Shaping a minibinder against a bacterial SRPBCC family protein

An arginine stands out on one helix of this bacterial SRPBCC family protein, placing a positive charge beside a stretch of nonpolar side chains. A phenylalanine-bearing loop precedes the helix, and several strands contribute further surface to the site.

The target sequence is: MIRMVKFEISEHINRPVAEVFKYIADPTKLPEWNTIVEEATPSETPVKVGTRVKQRARFLGRKIESTAEVTEHEPDKRFTTKTDRPFPLTISNAFEAEGSGTKLVVMMEGEPGGFFKVGEPILARIAKKQMQAQLDTAKELLEAQVPAER

The starting minibinder, of 86 residues, is: DEDFDEVDYDSFSPADRAAFKKVLRKIEKILDKAEKQGKPLTEEDFRKIEEAVEKHAKKAGGNSPKFYEALLYFLQFLFHFFNFAQ

At the outset, the binder's first helix faces that arginine, Arg125, and its opening loop meets target Phe115 and Phe116. Its second helix rests against target Phe59 and Leu60, while its third helix and tail reach the strands. All structures and outcomes here come from a structure prediction model rather than from measurement, and real binding may differ. Each variant is made from, and compared with, the best design so far.

The mutation E50L, in the second helix, is predicted to leave binding about the same. Glu50 forms a salt bridge with target Arg62, which leucine only grazes, and binder Asn83 loses a backbone hydrogen bond to target Asn34. The bridge seems dispensable, and the starting design stays.

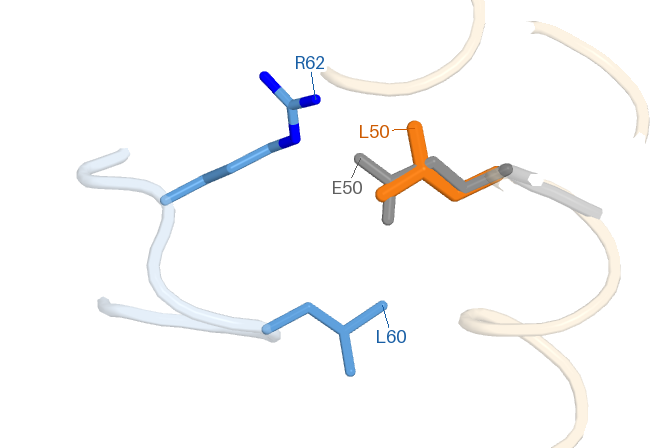
E50L near target Leu60 and Arg62, with the old side chain gray, the new one orange and target residues blue. These views use one predicted model apiece and draw its polar contacts as dashes; only those that persist from model to model count as bonds in the text.

A variant combining F20L and F74Y is predicted to bind more weakly. In the first helix, the smaller Leu20 keeps target Phe115 but loses Val118. In the third, Tyr74 keeps target Phe115 and Phe116 but loses Leu123. Either the shorter reach or a hydroxyl in nonpolar surroundings could be responsible.

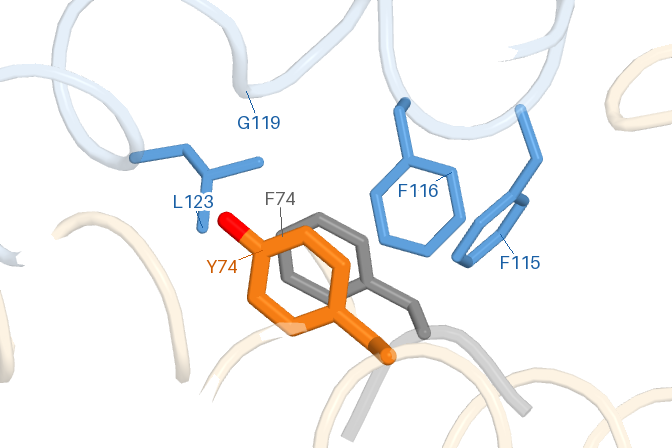
F74Y beside target Phe115, Phe116, Gly119 and Leu123.

E35K, in the first helix, is predicted to diminish binding greatly. Glu35 pairs with target Arg125 and lies against Lys129, whereas the variant cannot be placed reliably on the target. Repulsion between the new lysine and these positive neighbors is a likely cause.

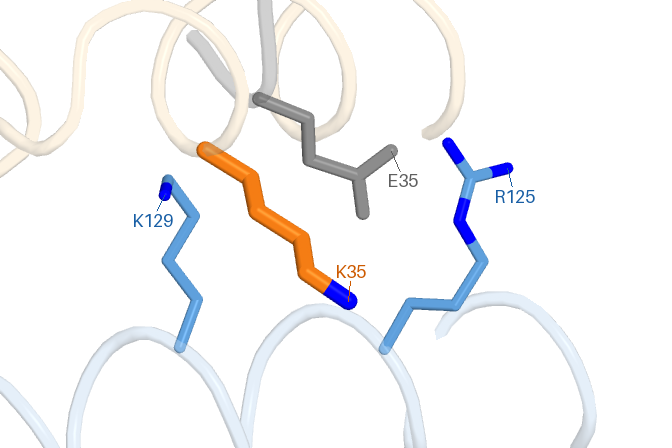
E35K laid onto the earlier design's pose, with target Arg125 and Lys129.

With F4W and E35L together, the design is predicted to bind far worse. Phe4, in the opening loop, had touched target Phe116, and Glu35 had bridged to Arg125; now no dependable arrangement emerges. Losing the acid fits the previous result, although the bulkier tryptophan may contribute.

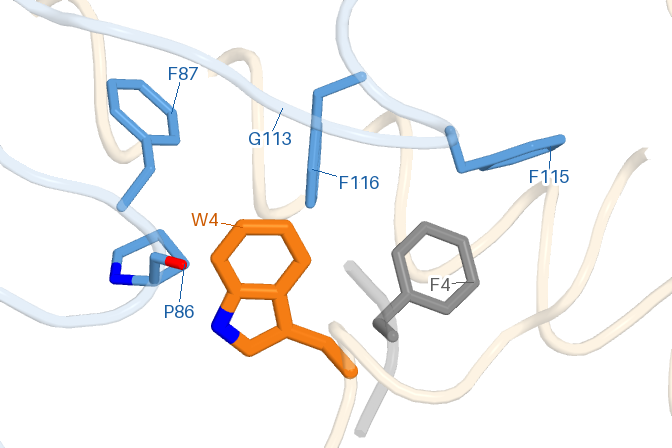
F4W laid onto the earlier design's pose, with target Pro86, Phe87, Phe115 and Phe116.

The pair S13P and F77I is predicted to boost binding. Loop position 13 makes no lasting target contact with either residue. In the third helix, Ile77 retains the phenylalanine's contacts with target Pro86 and Phe116 and adds Phe87 and Leu123. The branched side chain may fit this nonpolar patch better, or proline may stiffen the loop. Both mutations are carried forward.

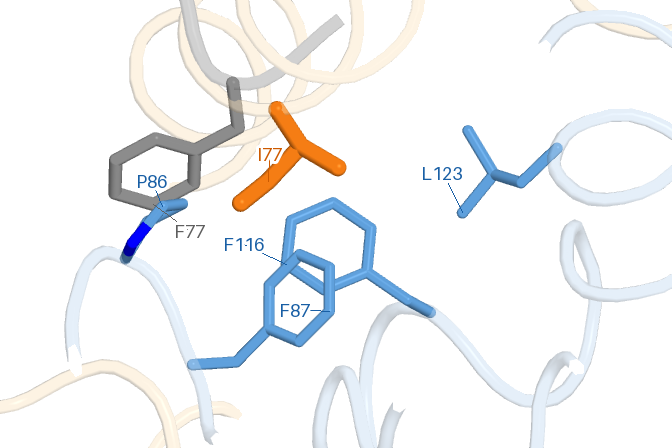
F77I among target Pro86, Phe87, Phe116 and Leu123.

The L75F variant is predicted to bind worse. Leu75, in the third helix, only brushes target Arg62, and phenylalanine finds no steady partner. Elsewhere, binder Glu54 loses its salt bridge to Arg62 and binder Val7 its backbone hydrogen bond to target Phe115, suggesting that the ring disturbs the interface indirectly.

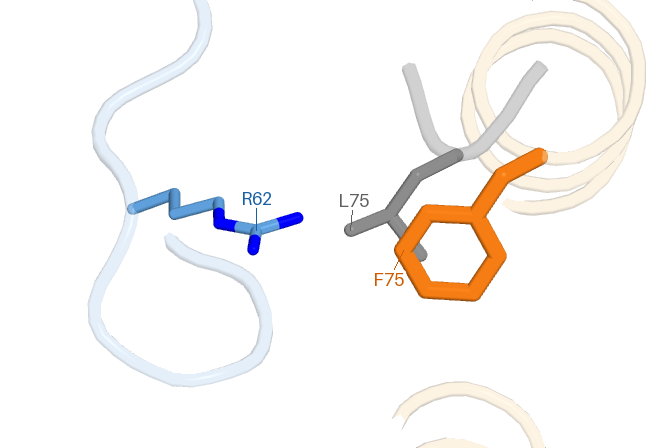
L75F near target Arg62.

Together, D10E and E28L are predicted to diminish binding. Asp10, in the opening loop, pairs with target Lys117, but the longer glutamate does not. In the first helix, Leu28 preserves contact with target Ile122 but cannot keep the salt bridge to Arg125. Either lost charge pair could explain the decline.

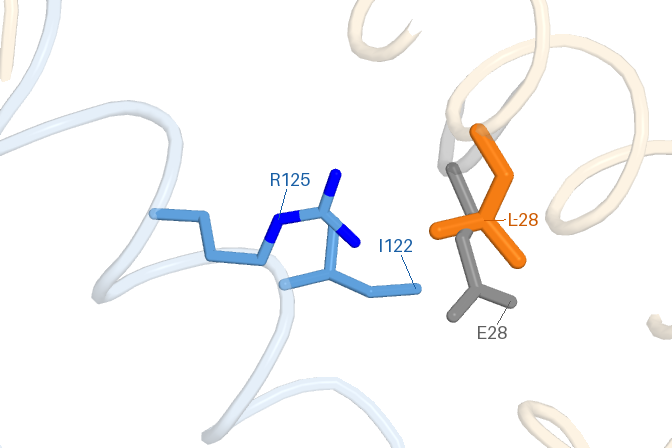
E28L beside target Ile122 and Arg125.

Combining E28A with F84Y gives a variant predicted to bind more weakly. Ala28 scarcely reaches target Ile122 and Arg125, so the salt bridge again disappears. In the tail, Tyr84 keeps target Gln55 but exchanges Val37, Ala57 and Ile64 for Ala68 and Thr83. The missing acid and the rearranged tail are both plausible causes.

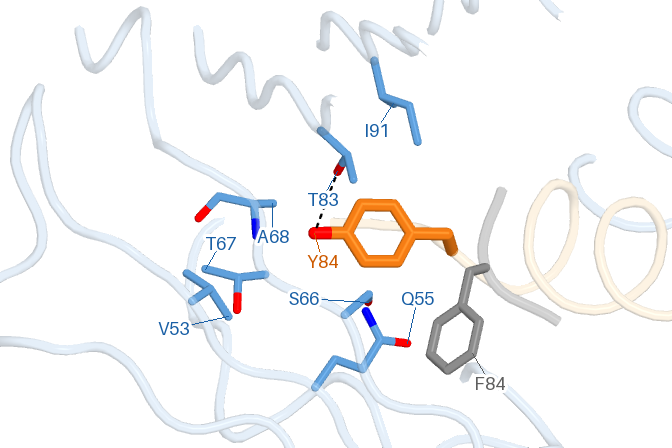
F84Y with target Gln55, Ala68, Thr83 and their neighbors.

E35S with Y73I is predicted to diminish binding. The short, neutral Ser35 gives up the bridge to target Arg125 and hardly meets Lys129. In the third helix, Ile73 still touches target Phe116 but loses the tyrosine's packing against Pro86 and its hydrogen bond to that residue's backbone. Each mutation removes a polar interaction, and their effects cannot be separated.

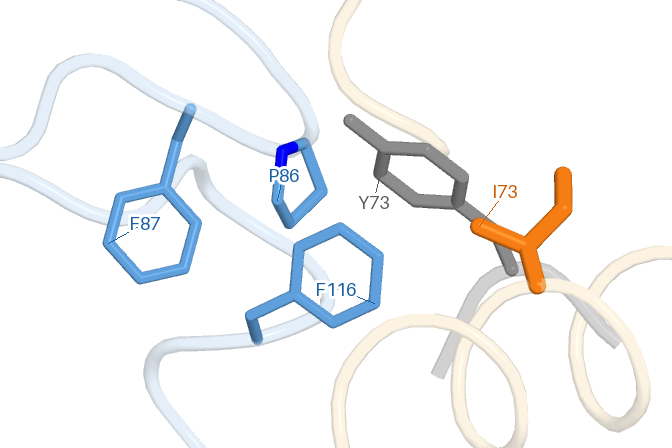
Y73I near target Pro86, Phe87 and Phe116.

With Y9F in the opening loop, the design is predicted to bind more tightly. Tyr9 lies against target Phe115 and Val118, whereas Phe9 meets Phe116 and Val118. Binder Val7 and Phe12 also gather on Phe116, and Val7 gains target Gly114. Removing the hydroxyl apparently favors a new nonpolar cluster, outweighing losses such as binder Phe20's contact with Phe115. This becomes the best design so far.

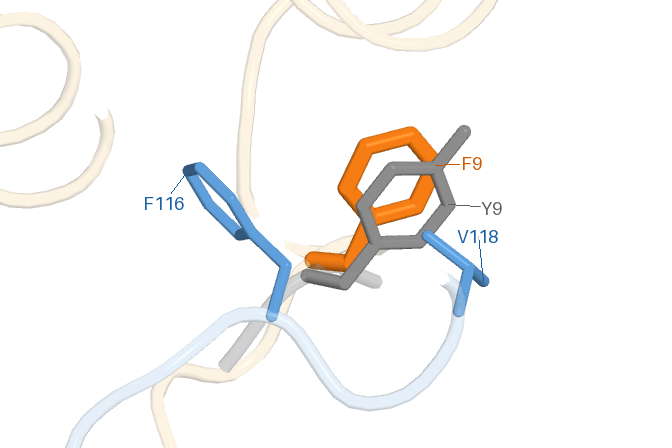
Y9F with target Phe116 and Val118, the old binder laid onto the new pose.

A variant carrying F46K and H56E, both in the second helix, is predicted to bind worse. Phe46 covers target Phe59 and Leu60, while lysine keeps only Phe59; position 56 has no steady contact before or after. The binder shifts, and its Val7 and Phe9 leave target Phe116. A charge probably suits the patch at position 46 poorly, though H56E may also matter.

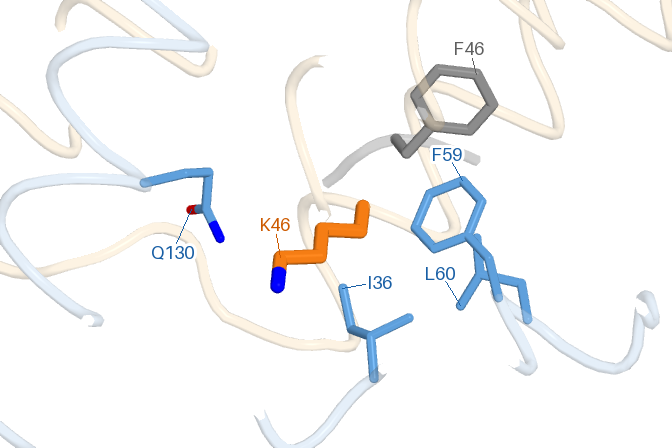
F46K beside target Ile36, Phe59, Leu60 and Gln130.

Q86H, at the tip of the tail, is predicted to diminish binding sharply. Histidine retains contact with target Trp33 and Ile91, but the glutamine's hydrogen bond to Asn93 and its backbone hydrogen bond to Gln55 vanish. A rigid ring may be unable to mimic the flexible amide. Binder Val7 and Phe9 also lose target Phe116, so the cost may not be wholly local.

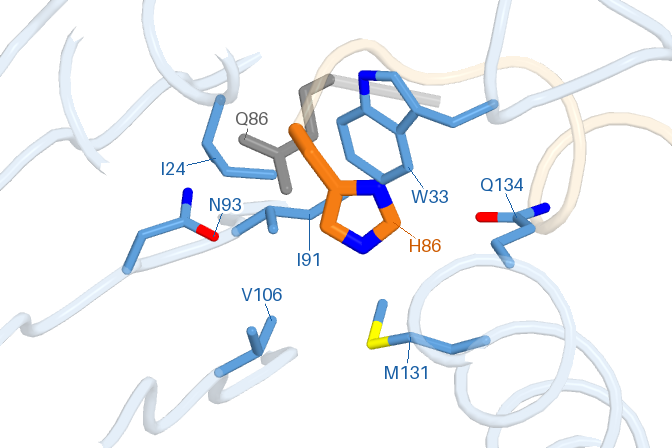
Q86H among target Trp33, Ile91, Asn93 and nearby residues.

Next door, A85P yields a variant predicted to bind more weakly. Alanine only skims target residues such as Asn34 and Ile91, while proline settles against Met131 and Gln134. Yet the binder shifts, and its Val7 and Phe9 again part from target Phe116. Proline restricts the backbone, which may cost more than the added packing returns.

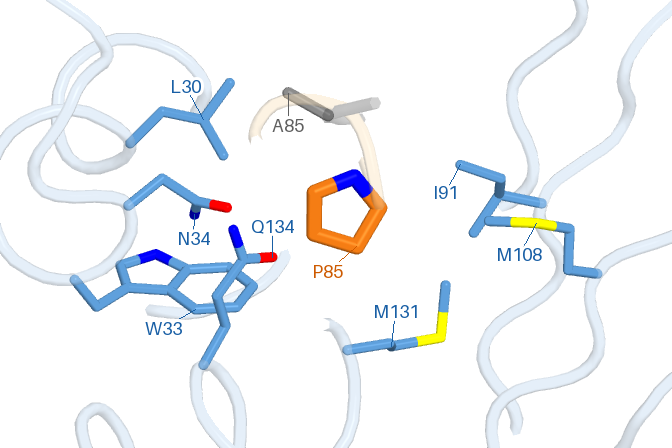
A85P with target Asn34, Ile91, Met131 and Gln134.

The H80F variant is predicted to bind far worse. His80, in the third helix, rests on target Pro86; phenylalanine leaves it and makes only glancing contact with Ile64. The binder moves, and its Phe9 switches from target Phe116 to Phe115. The smaller, polar ring may be needed to seat this helix.

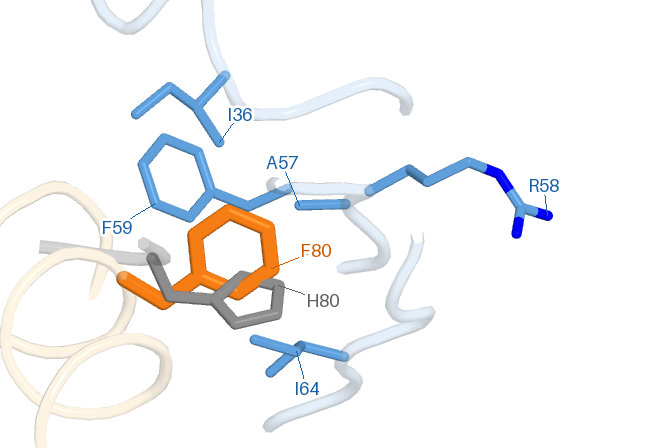
H80F with target Ile36, Phe59 and Ile64, the old binder laid onto the new pose.

E35D and F84L together are predicted to boost binding. Asp35 keeps the salt bridge to target Arg125 and adds one to Lys129. In the tail, Phe84 by now lies against target Leu89, Ile91, Ala127 and Met131. Leucine trades Ile91 for target Phe7 and Met108 while preserving backbone hydrogen bonds to Asn34 and Gln134. Better charge pairing, a closer nonpolar fit or both may account for the gain, and both mutations are kept.

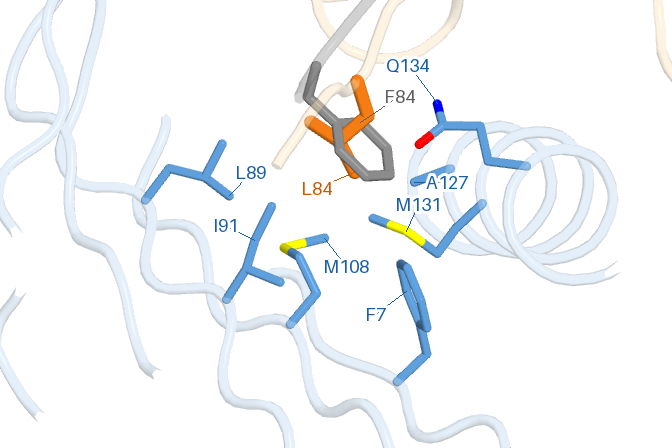
F84L among target Phe7, Leu89, Ile91, Met108, Ala127 and Met131.

Q37R, in the first helix, leaves predicted binding essentially unchanged. Neither glutamine nor arginine holds on to the target. The opening loop gains contacts, including binder Glu6 with target Lys117, but they bring no clear benefit, and the mutation is not kept.

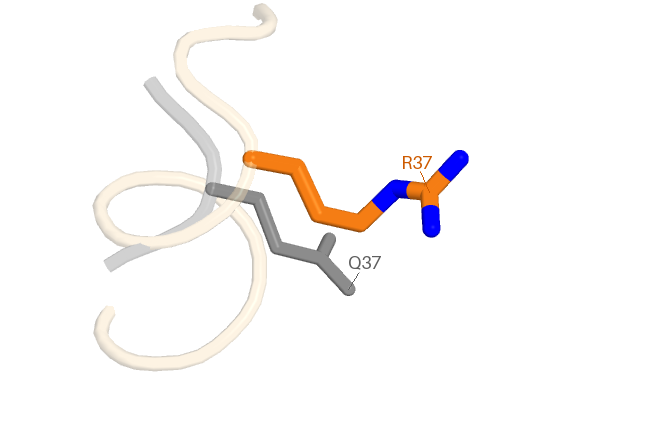
Q37R, with no target residue close enough to be drawn.

Introduced again, now beside Leu84, A85P is predicted to diminish binding. Proline replaces the alanine's faint contacts with packing against target Ile91, but binder Val7 and Phe9 once more lose target Phe116. The same result in two backgrounds supports the idea that proline constrains the tail unfavorably.

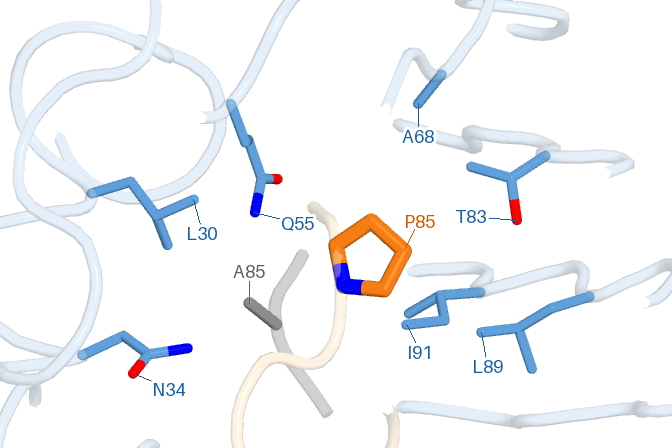
A85P near target Leu30, Asn34, Gln55 and Ile91.

With F4L, the design is predicted to bind about as well as before. Phe4, in the opening loop, touches target Gly113, whereas leucine merely grazes Gly114. The ring appears to contribute little here, and the best design so far stands.

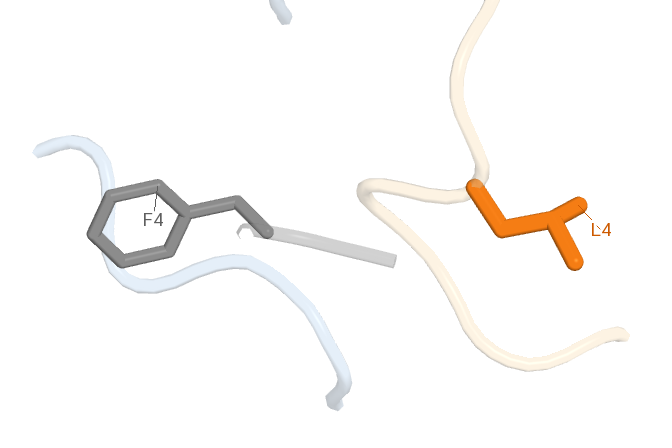
F4L, the old binder laid onto the new pose, with no target residue close enough to be drawn.

The best design overall carries Y9F, S13P, E35D, F77I and F84L, and is predicted to bind far better than the start. Its sequence is: DEDFDEVDFDSFPPADRAAFKKVLRKIEKILDKADKQGKPLTEEDFRKIEEAVEKHAKKAGGNSPKFYEALLYFLQILFHFFNLAQ

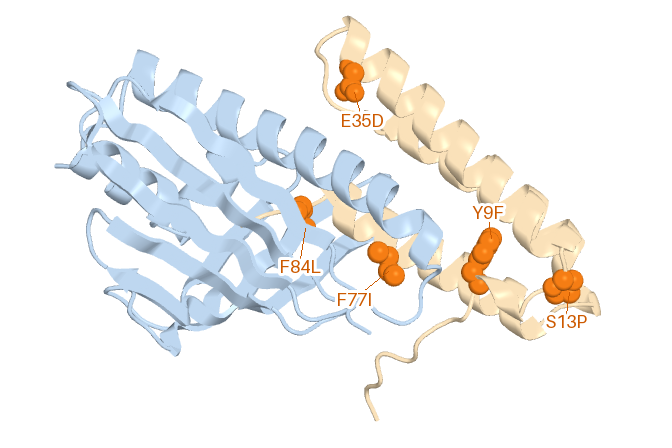
The whole final complex, with the target pale blue, the binder pale orange and side chains that differ from the start as orange spheres.

For this target, the predictions favor acidic binder residues facing Arg125 and Lys129, most clearly at position 35, accompanied by Asp32 and probably Glu28. They favor a nonpolar cluster around target Phe116, with phenylalanine rather than tyrosine at binder position 9, supported by Val7, Phe12 and Phe20. Binder Phe46 covers target Phe59 and Leu60, while binder Phe74, Ile77 and Phe81 meet target Leu123. Branched nonpolar residues appear to suit positions 77 and 84, although each arrived with a second mutation. Toward the tail, the predictions prefer histidine at 80, alanine at 85 and glutamine at 86, even though their final contacts look modest. They disfavor a positive charge at 35, phenylalanine at 75 or 80, proline at 85 and histidine at 86, and, less certainly, a neutral residue at 28 or 35 or a lysine at 46.